Researcher: The site on this Strongyloidea glutathione transferase is mostly helical, with aromatic and aliphatic side chains interspersed with lysine and arginine. A binder has to displace water from an uneven, oily surface without stranding those charges.

The target sequence is MQDKLFKEVFLPARDKFFGFMTKFLKESKSGYLVGDSLTFADLYLAETSAEFAKDFPSTYDGFPEVKAHAEKIRSIPALKKWIETRPVTKF

The starting minibinder, 74 residues long, is SPEMEEFVLVMFKIAKKYGKPFLKAFLGFMYFLLSEEDYRQLVELMREVAKEVGDPDLYRMFEEAAEEVDAESN

The predicted pose of the binder on its target:
Amino acid sequence: MQDKLFKEVFLPARDKFFGFMTKFLKESKSGYLVGDSLTFADLYLAETSAEFAKDFPSTYDGFPEVKAHAEKIRSIPALKKWIETRPVTKF
Amino acid sequence: SPEMEEFVLVMFKIAKKYGKPFLKAFLGFMYFLLSEEDYRQLVELMREVAKEVGDPDLYRMFEEAAEEVDAESN
């Protein structure tokens, strides 16, 4: 079940979404997704995709700009505090 | 949360450029990253933010994308 959903549903969805992210990041002079400053979108996407990649190491395969973005963002001290203080309810 | 509202606003800004295909890609990706409960909370937050934005085309685009992802994920 999980392998089938990963290969047949997640990977195609990942390809589409990371394809869009690659376009954003190639246009970005700052290295952030939108504009020239860090937003919560950078933090959230970097952290959630990296947590997923712990279970599925191929998550970033084929998308080096997305991987580099996640690594850049996750090295920021402010993100480390956010991870430690995240509310139980994400929304 | 104001942080998650900012996230959603960024996603909608991008959706104005790339249309429904982007929203479907985003929601489909998040569907597998999040628990079912967290995904439903994200969808509801996005619905609320889309209403606050006041762009009827964006709102319809979002609702269609969310419904299509649900159909494709079941």

Modeller: Every structure and outcome here is computed rather than measured, with effects on binding inferred from predicted complexes and an assessment of their interfaces. Each candidate is made from the best design so far, the template, and compared with it.

Researcher: What does F7V do in the binder's first helix?

Modeller: The predicted effect is neutral, so F7 stays. The ring lies against target A41, Y44 and L45, while valine keeps A41 and Y44 and exchanges L45 for F40. A smaller hydrophobic group seems adequate here.

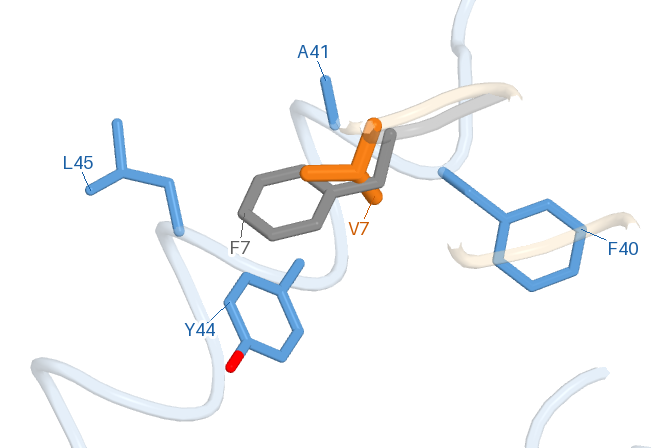
F7V is shown with target F40, A41, Y44 and L45, the old side chain in gray, the new in orange and the target residues in blue. The close-ups each come from a single predicted structure, whose polar contacts are dashed; the text goes by what most predictions agree on, which may be fewer bonds.

Researcher: And Q41T, in the third helix?

Modeller: It is also predicted to be neutral, and the template is unchanged. Glutamine and the shorter threonine both meet target F91, which suggests that this contact does not need the amide.

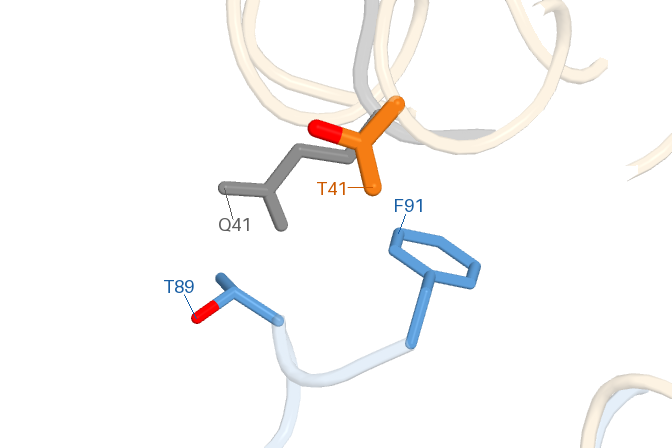
Q41T is shown beside target T89 and F91.

Researcher: What about I14F, in the first helix?

Modeller: The predicted effect is positive, and this candidate becomes the template. Both side chains contact target F24 and V34, so new partners do not explain the gain. The broader ring may cover the same patch more fully and pair well with the aromatic F24.

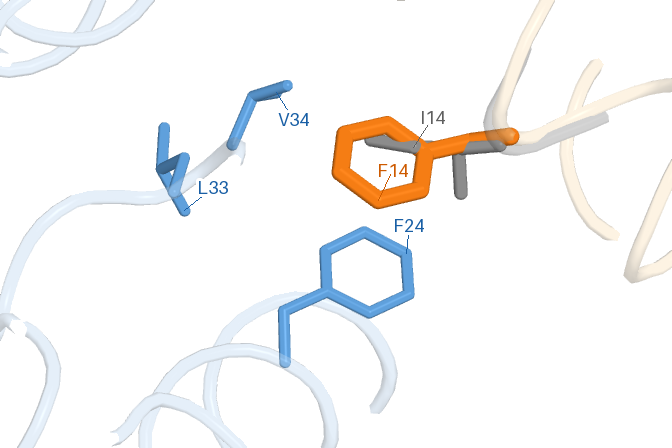
I14F is shown with target F24, L33 and V34.

Researcher: How does L42A fare in the third helix?

Modeller: Its predicted effect is strongly negative, so leucine stays. Alanine still touches target F91, but binder D38 and Q41 lose that ring, while binder F7 and M30 pick it up. Leucine's bulk may hold F91 against the third helix. A salt bridge gained between binder K17 and target E27 does not compensate.

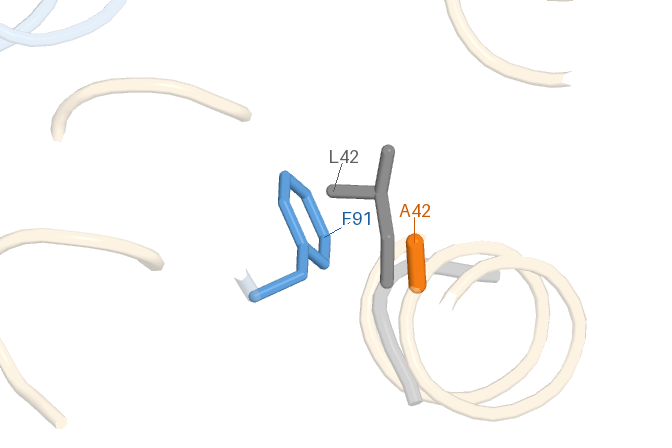
L42A is shown next to target F91.

Researcher: What follows from L33R, in the binder's second helix?

Modeller: A strongly negative predicted effect, and the mutation is dropped. Leucine reaches target F10, T48, S49 and F52, whereas arginine keeps only F52. A charged group is costly to bury, and probably cannot settle where the leucine sits.

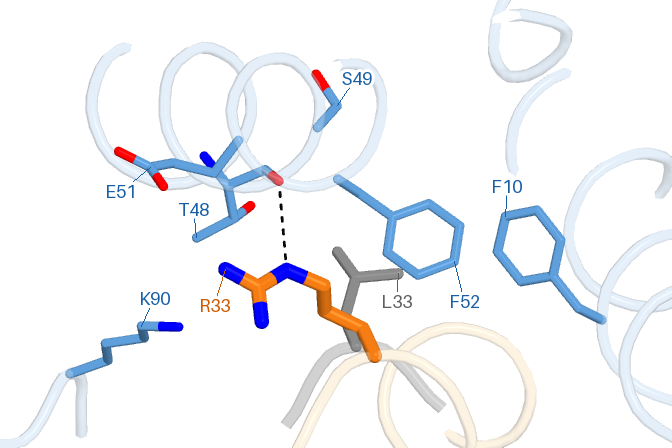
L33R is shown among target F10, T48, S49, E51, F52 and K90.

Researcher: And E3A, near the start of the first helix?

Modeller: The prediction is neutral, and E3 remains. Alanine touches target F40 as glutamate does, so the carboxylate appears to add little.

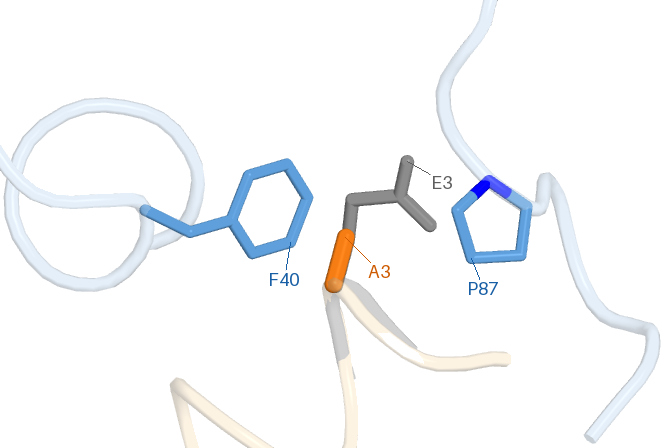
E3A is shown with target F40 and P87.

Researcher: What does F29Y do in the second helix?

Modeller: It makes no appreciable predicted difference, and the template keeps F29. Tyrosine preserves the contacts with target F10, F17 and F18, though it loses R14. The added hydroxyl seems tolerable with the ring still in this aromatic cluster.

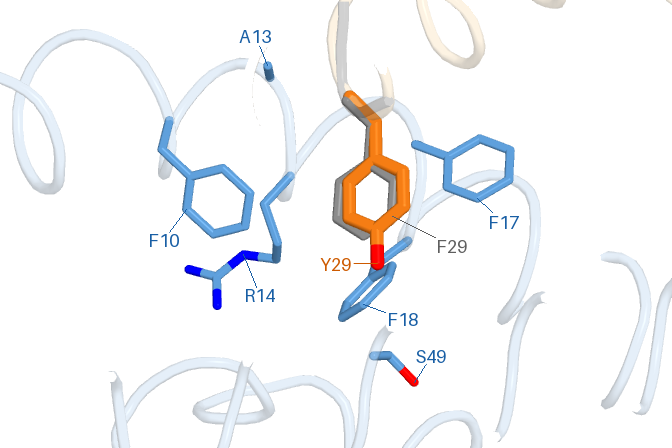
F29Y is shown among target F10, R14, F17 and F18.

Researcher: How about F22W, earlier in that helix?

Modeller: The predicted effect is negative, so F22 is retained. Either ring meets target F17, F20 and F24, and binder F7 even gains target F40, so the contacts do not explain the decline. The larger indole may simply fit less comfortably.

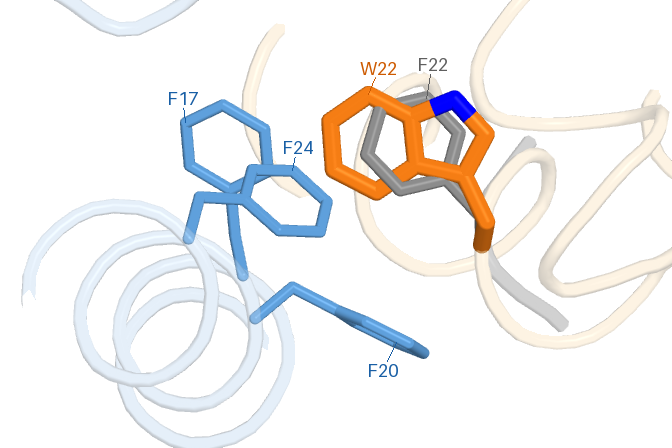
F22W is shown against target F17, F20 and F24.

Researcher: Back at binder position 29, what does F29L do?

Modeller: Here the predicted effect is strongly negative, and the template stands. Leucine holds target F10 and F17 but gives up R14 and F18. Binder M30 also loses target Y44, and binder L33 loses target T48. Since tyrosine is tolerated, the position seems to need the reach and flat face of a ring, beyond hydrophobicity alone.

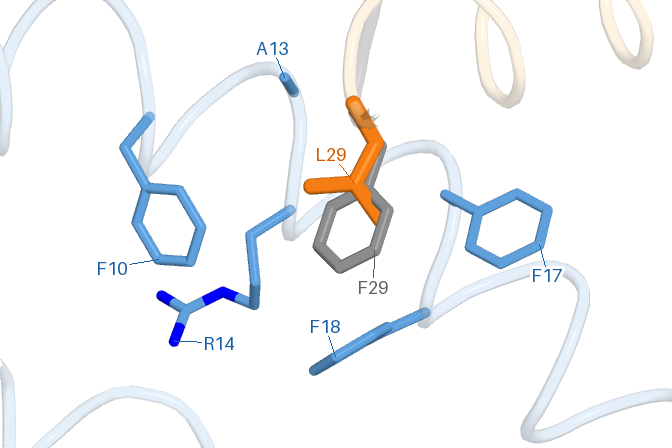
F29L is shown with target F10, R14, F17 and F18.

Researcher: What about S73V, in the fourth helix?

Modeller: The predicted effect is strongly positive, and V73 joins F14 in the template. Serine has no consistent target contact, while valine grazes target L5 and V9, and neighbouring binder E72 gains V9. Elsewhere, binder V10 loses target A41 and binder A25 loses target F20. A nonpolar group may draw this end of the binder toward the aliphatic patch, though such light contacts hardly explain so large a gain.

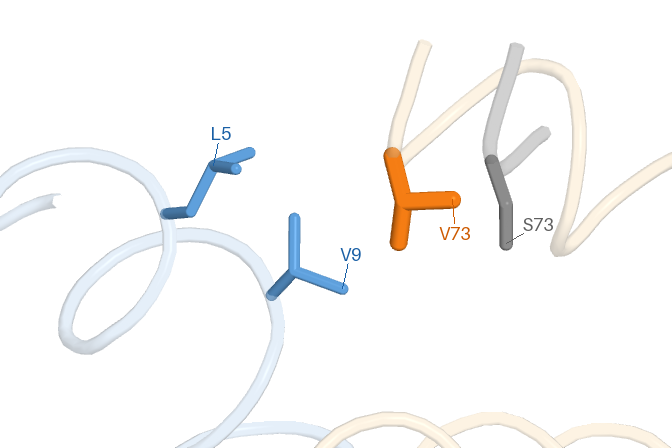
S73V is shown beside target L5 and V9.

Researcher: And L34F, in the loop after the binder's second helix?

Modeller: That mutation has a strongly negative predicted effect and is not kept. Leucine lightly brushes target Y44, T48 and F91, whereas phenylalanine presses against Y44 and F91. Binder M30, F32 and L33 lose target Y44, F52 and S49, respectively. The ring may crowd the second helix out of place, at a cost that contacts gained by binder E6 and V10 do not repay.

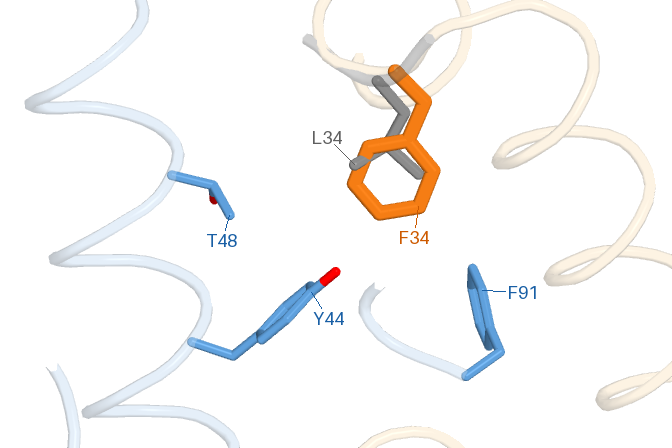
L34F is shown with target Y44, T48 and F91.

Researcher: What happens with F14I, which restores the starting residue?

Modeller: The effect is predicted to be negative, so F14 stays. Isoleucine keeps target F24 but trades V34 for M21. Binder F22 loses target F24, although binder V10 regains target A41. The comparisons in both directions favor the ring, perhaps because it fills the space beside F24 better.

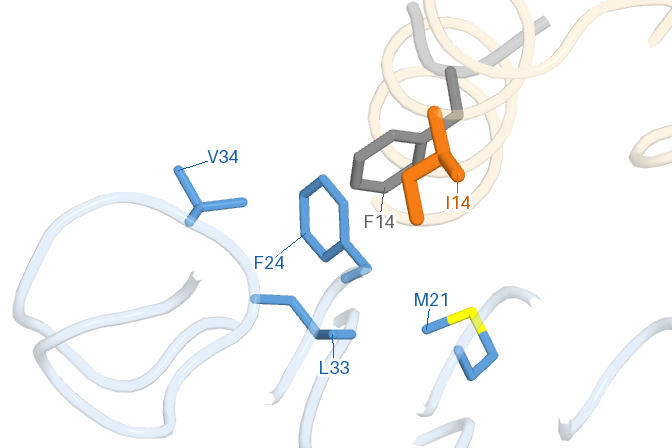
F14I is shown among target M21, F24, L33 and V34.

Researcher: How does F32V fare in the second helix?

Modeller: It is strongly negative in the predictions, and F32 is retained. Phenylalanine spans target M1, L5, V9, F10 and F52, while valine reaches only F10 and F52. Binder L33 also loses target S49, and binder E72 loses target V9, despite gains at binder E6, V10 and A25. Valine is probably too short to cover this patch, and its branching is less suited to a helix.

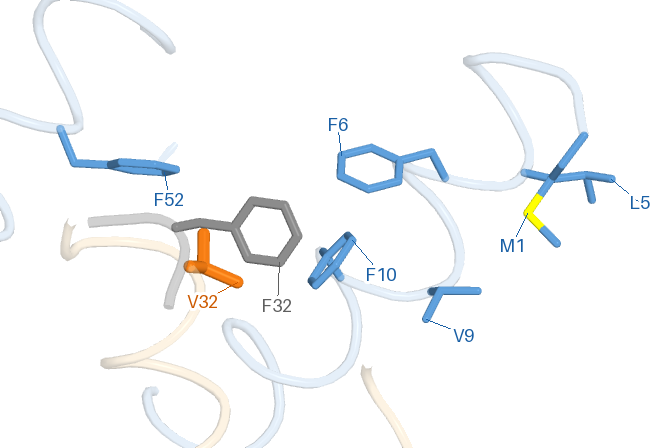
F32V is shown with target M1, L5, V9, F10 and F52.

Researcher: Returning to the loop, what does L34G do?

Modeller: Its predicted effect is negative, leaving the template as it is. Glycine keeps none of leucine's light contacts, and binder L33 loses target F10 and S49. A more flexible loop may support that neighbour less well. With phenylalanine also disfavored, leucine's intermediate size seems to suit the position.

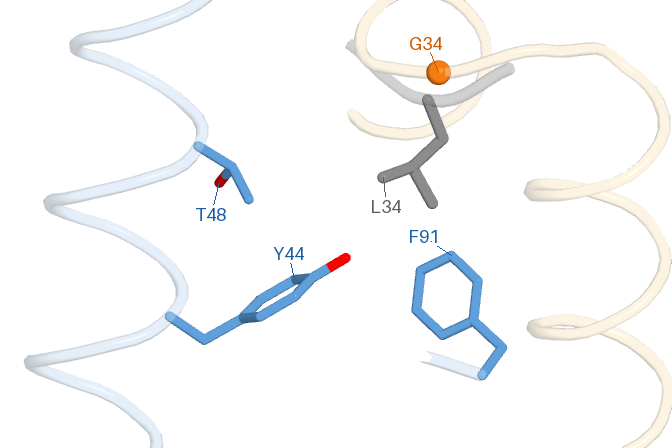
L34G is shown near target Y44, T48 and F91.

Researcher: And A25P, in the second helix?

Modeller: The predicted effect is positive, and P25 is carried forward with F14 and V73. Alanine contacts target K16 and F17, and proline adds A13. Binder E6 gains target T39 and a hydrogen bond to the backbone of target F40, while binder V10 recovers target A41. Proline often disrupts helices, but it may be accommodated this early in one, where its ring offers extra nonpolar surface.

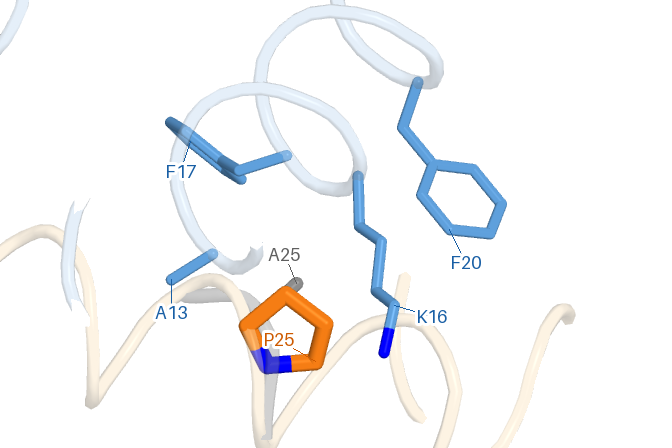
A25P is shown with target A13, K16, F17 and F20.

Researcher: What does L33M do, further along that binder helix?

Modeller: The predicted effect is neutral, so leucine stays. Methionine keeps target T48, S49 and F52 and adds F10, while binder E6 loses target T39. Set beside the arginine result, this suggests that nonpolar character matters more than exact shape.

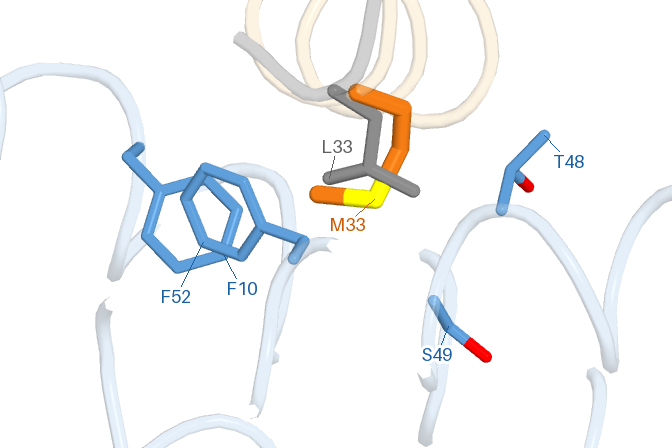
L33M is shown among target F10, T48, S49 and F52.

Researcher: How about E72D, in the fourth helix?

Modeller: Predicted binding is essentially unchanged, and E72 remains. Both acids touch target V9, so shortening the side chain seems to cost little.

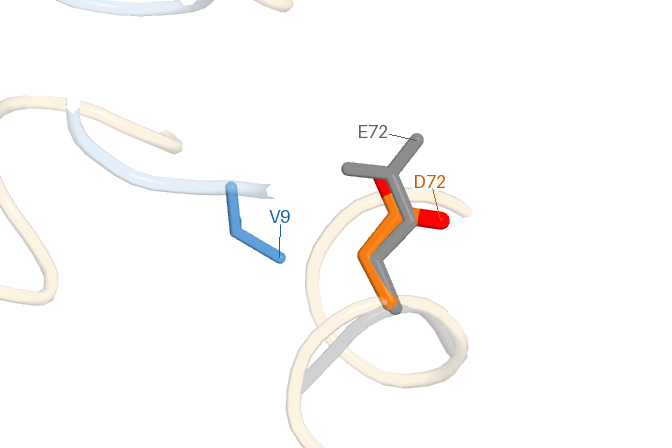
E72D is shown beside target V9.

Researcher: And E6I, in the first helix?

Modeller: It comes out neutral in the predictions and is not adopted. Glutamate contacts target T39 and F40 and hydrogen bonds to the F40 backbone, whereas isoleucine only skims F40. That bond may be worth little because water can satisfy the same groups.

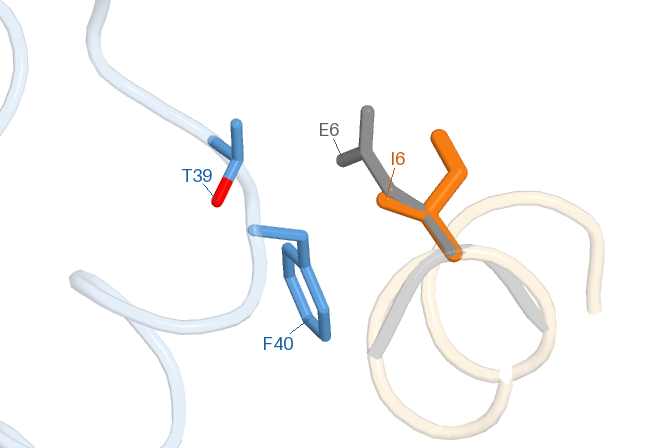
E6I is shown with target T39 and F40.

Researcher: What does E72Q do in the fourth helix?

Modeller: Its predicted effect is neutral, and the template keeps glutamate. Glutamine preserves the contact with target V9. Together with aspartate, it suggests that neither charge nor exact length is critical here.

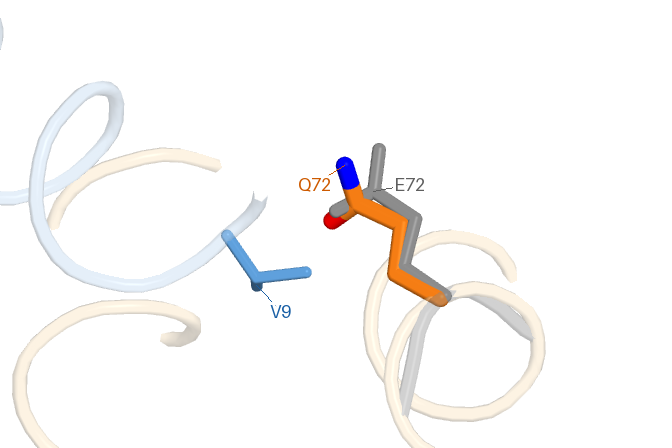
E72Q is shown next to target V9.

Researcher: Which design is best overall?

Modeller: The one carrying I14F+A25P+S73V. Its interface is confidently modelled, and the predicted effect relative to the start is strongly positive.

Its sequence is SPEMEEFVLVMFKFAKKYGKPFLKPFLGFMYFLLSEEDYRQLVELMREVAKEVGDPDLYRMFEEAAEEVDAEVN

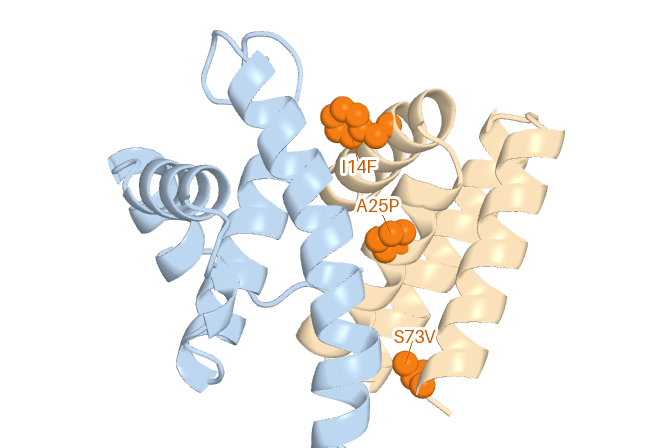
The whole final complex is shown with the target in pale blue, the binder in pale orange and the side chains of I14F+A25P+S73V as orange spheres.

Researcher: What does this target want from a binder?

Modeller: The predictions favor broad, closely fitted nonpolar coverage, centred on the binder's second helix. That means phenylalanine or tyrosine at 29 for target F10, F17 and F18, phenylalanine at 32 for target L5, V9, F10 and F52, and leucine or methionine at 33 for target T48, S49 and F52. Around that core, they favor phenylalanine at binder 14 and 22 beside target F24, proline at 25 near target A13, leucine at 34 in the loop, leucine at 42 against target F91, and valine at 73 near target L5 and V9.

Binder positions 3, 6, 7, 41 and 72 tolerate the mutations tried, without predicted benefit. The predictions argue against shrinking the side chains at 14, 29, 32 or 42, placing arginine at 33, enlarging 22 to tryptophan, or replacing the loop leucine with either phenylalanine or glycine.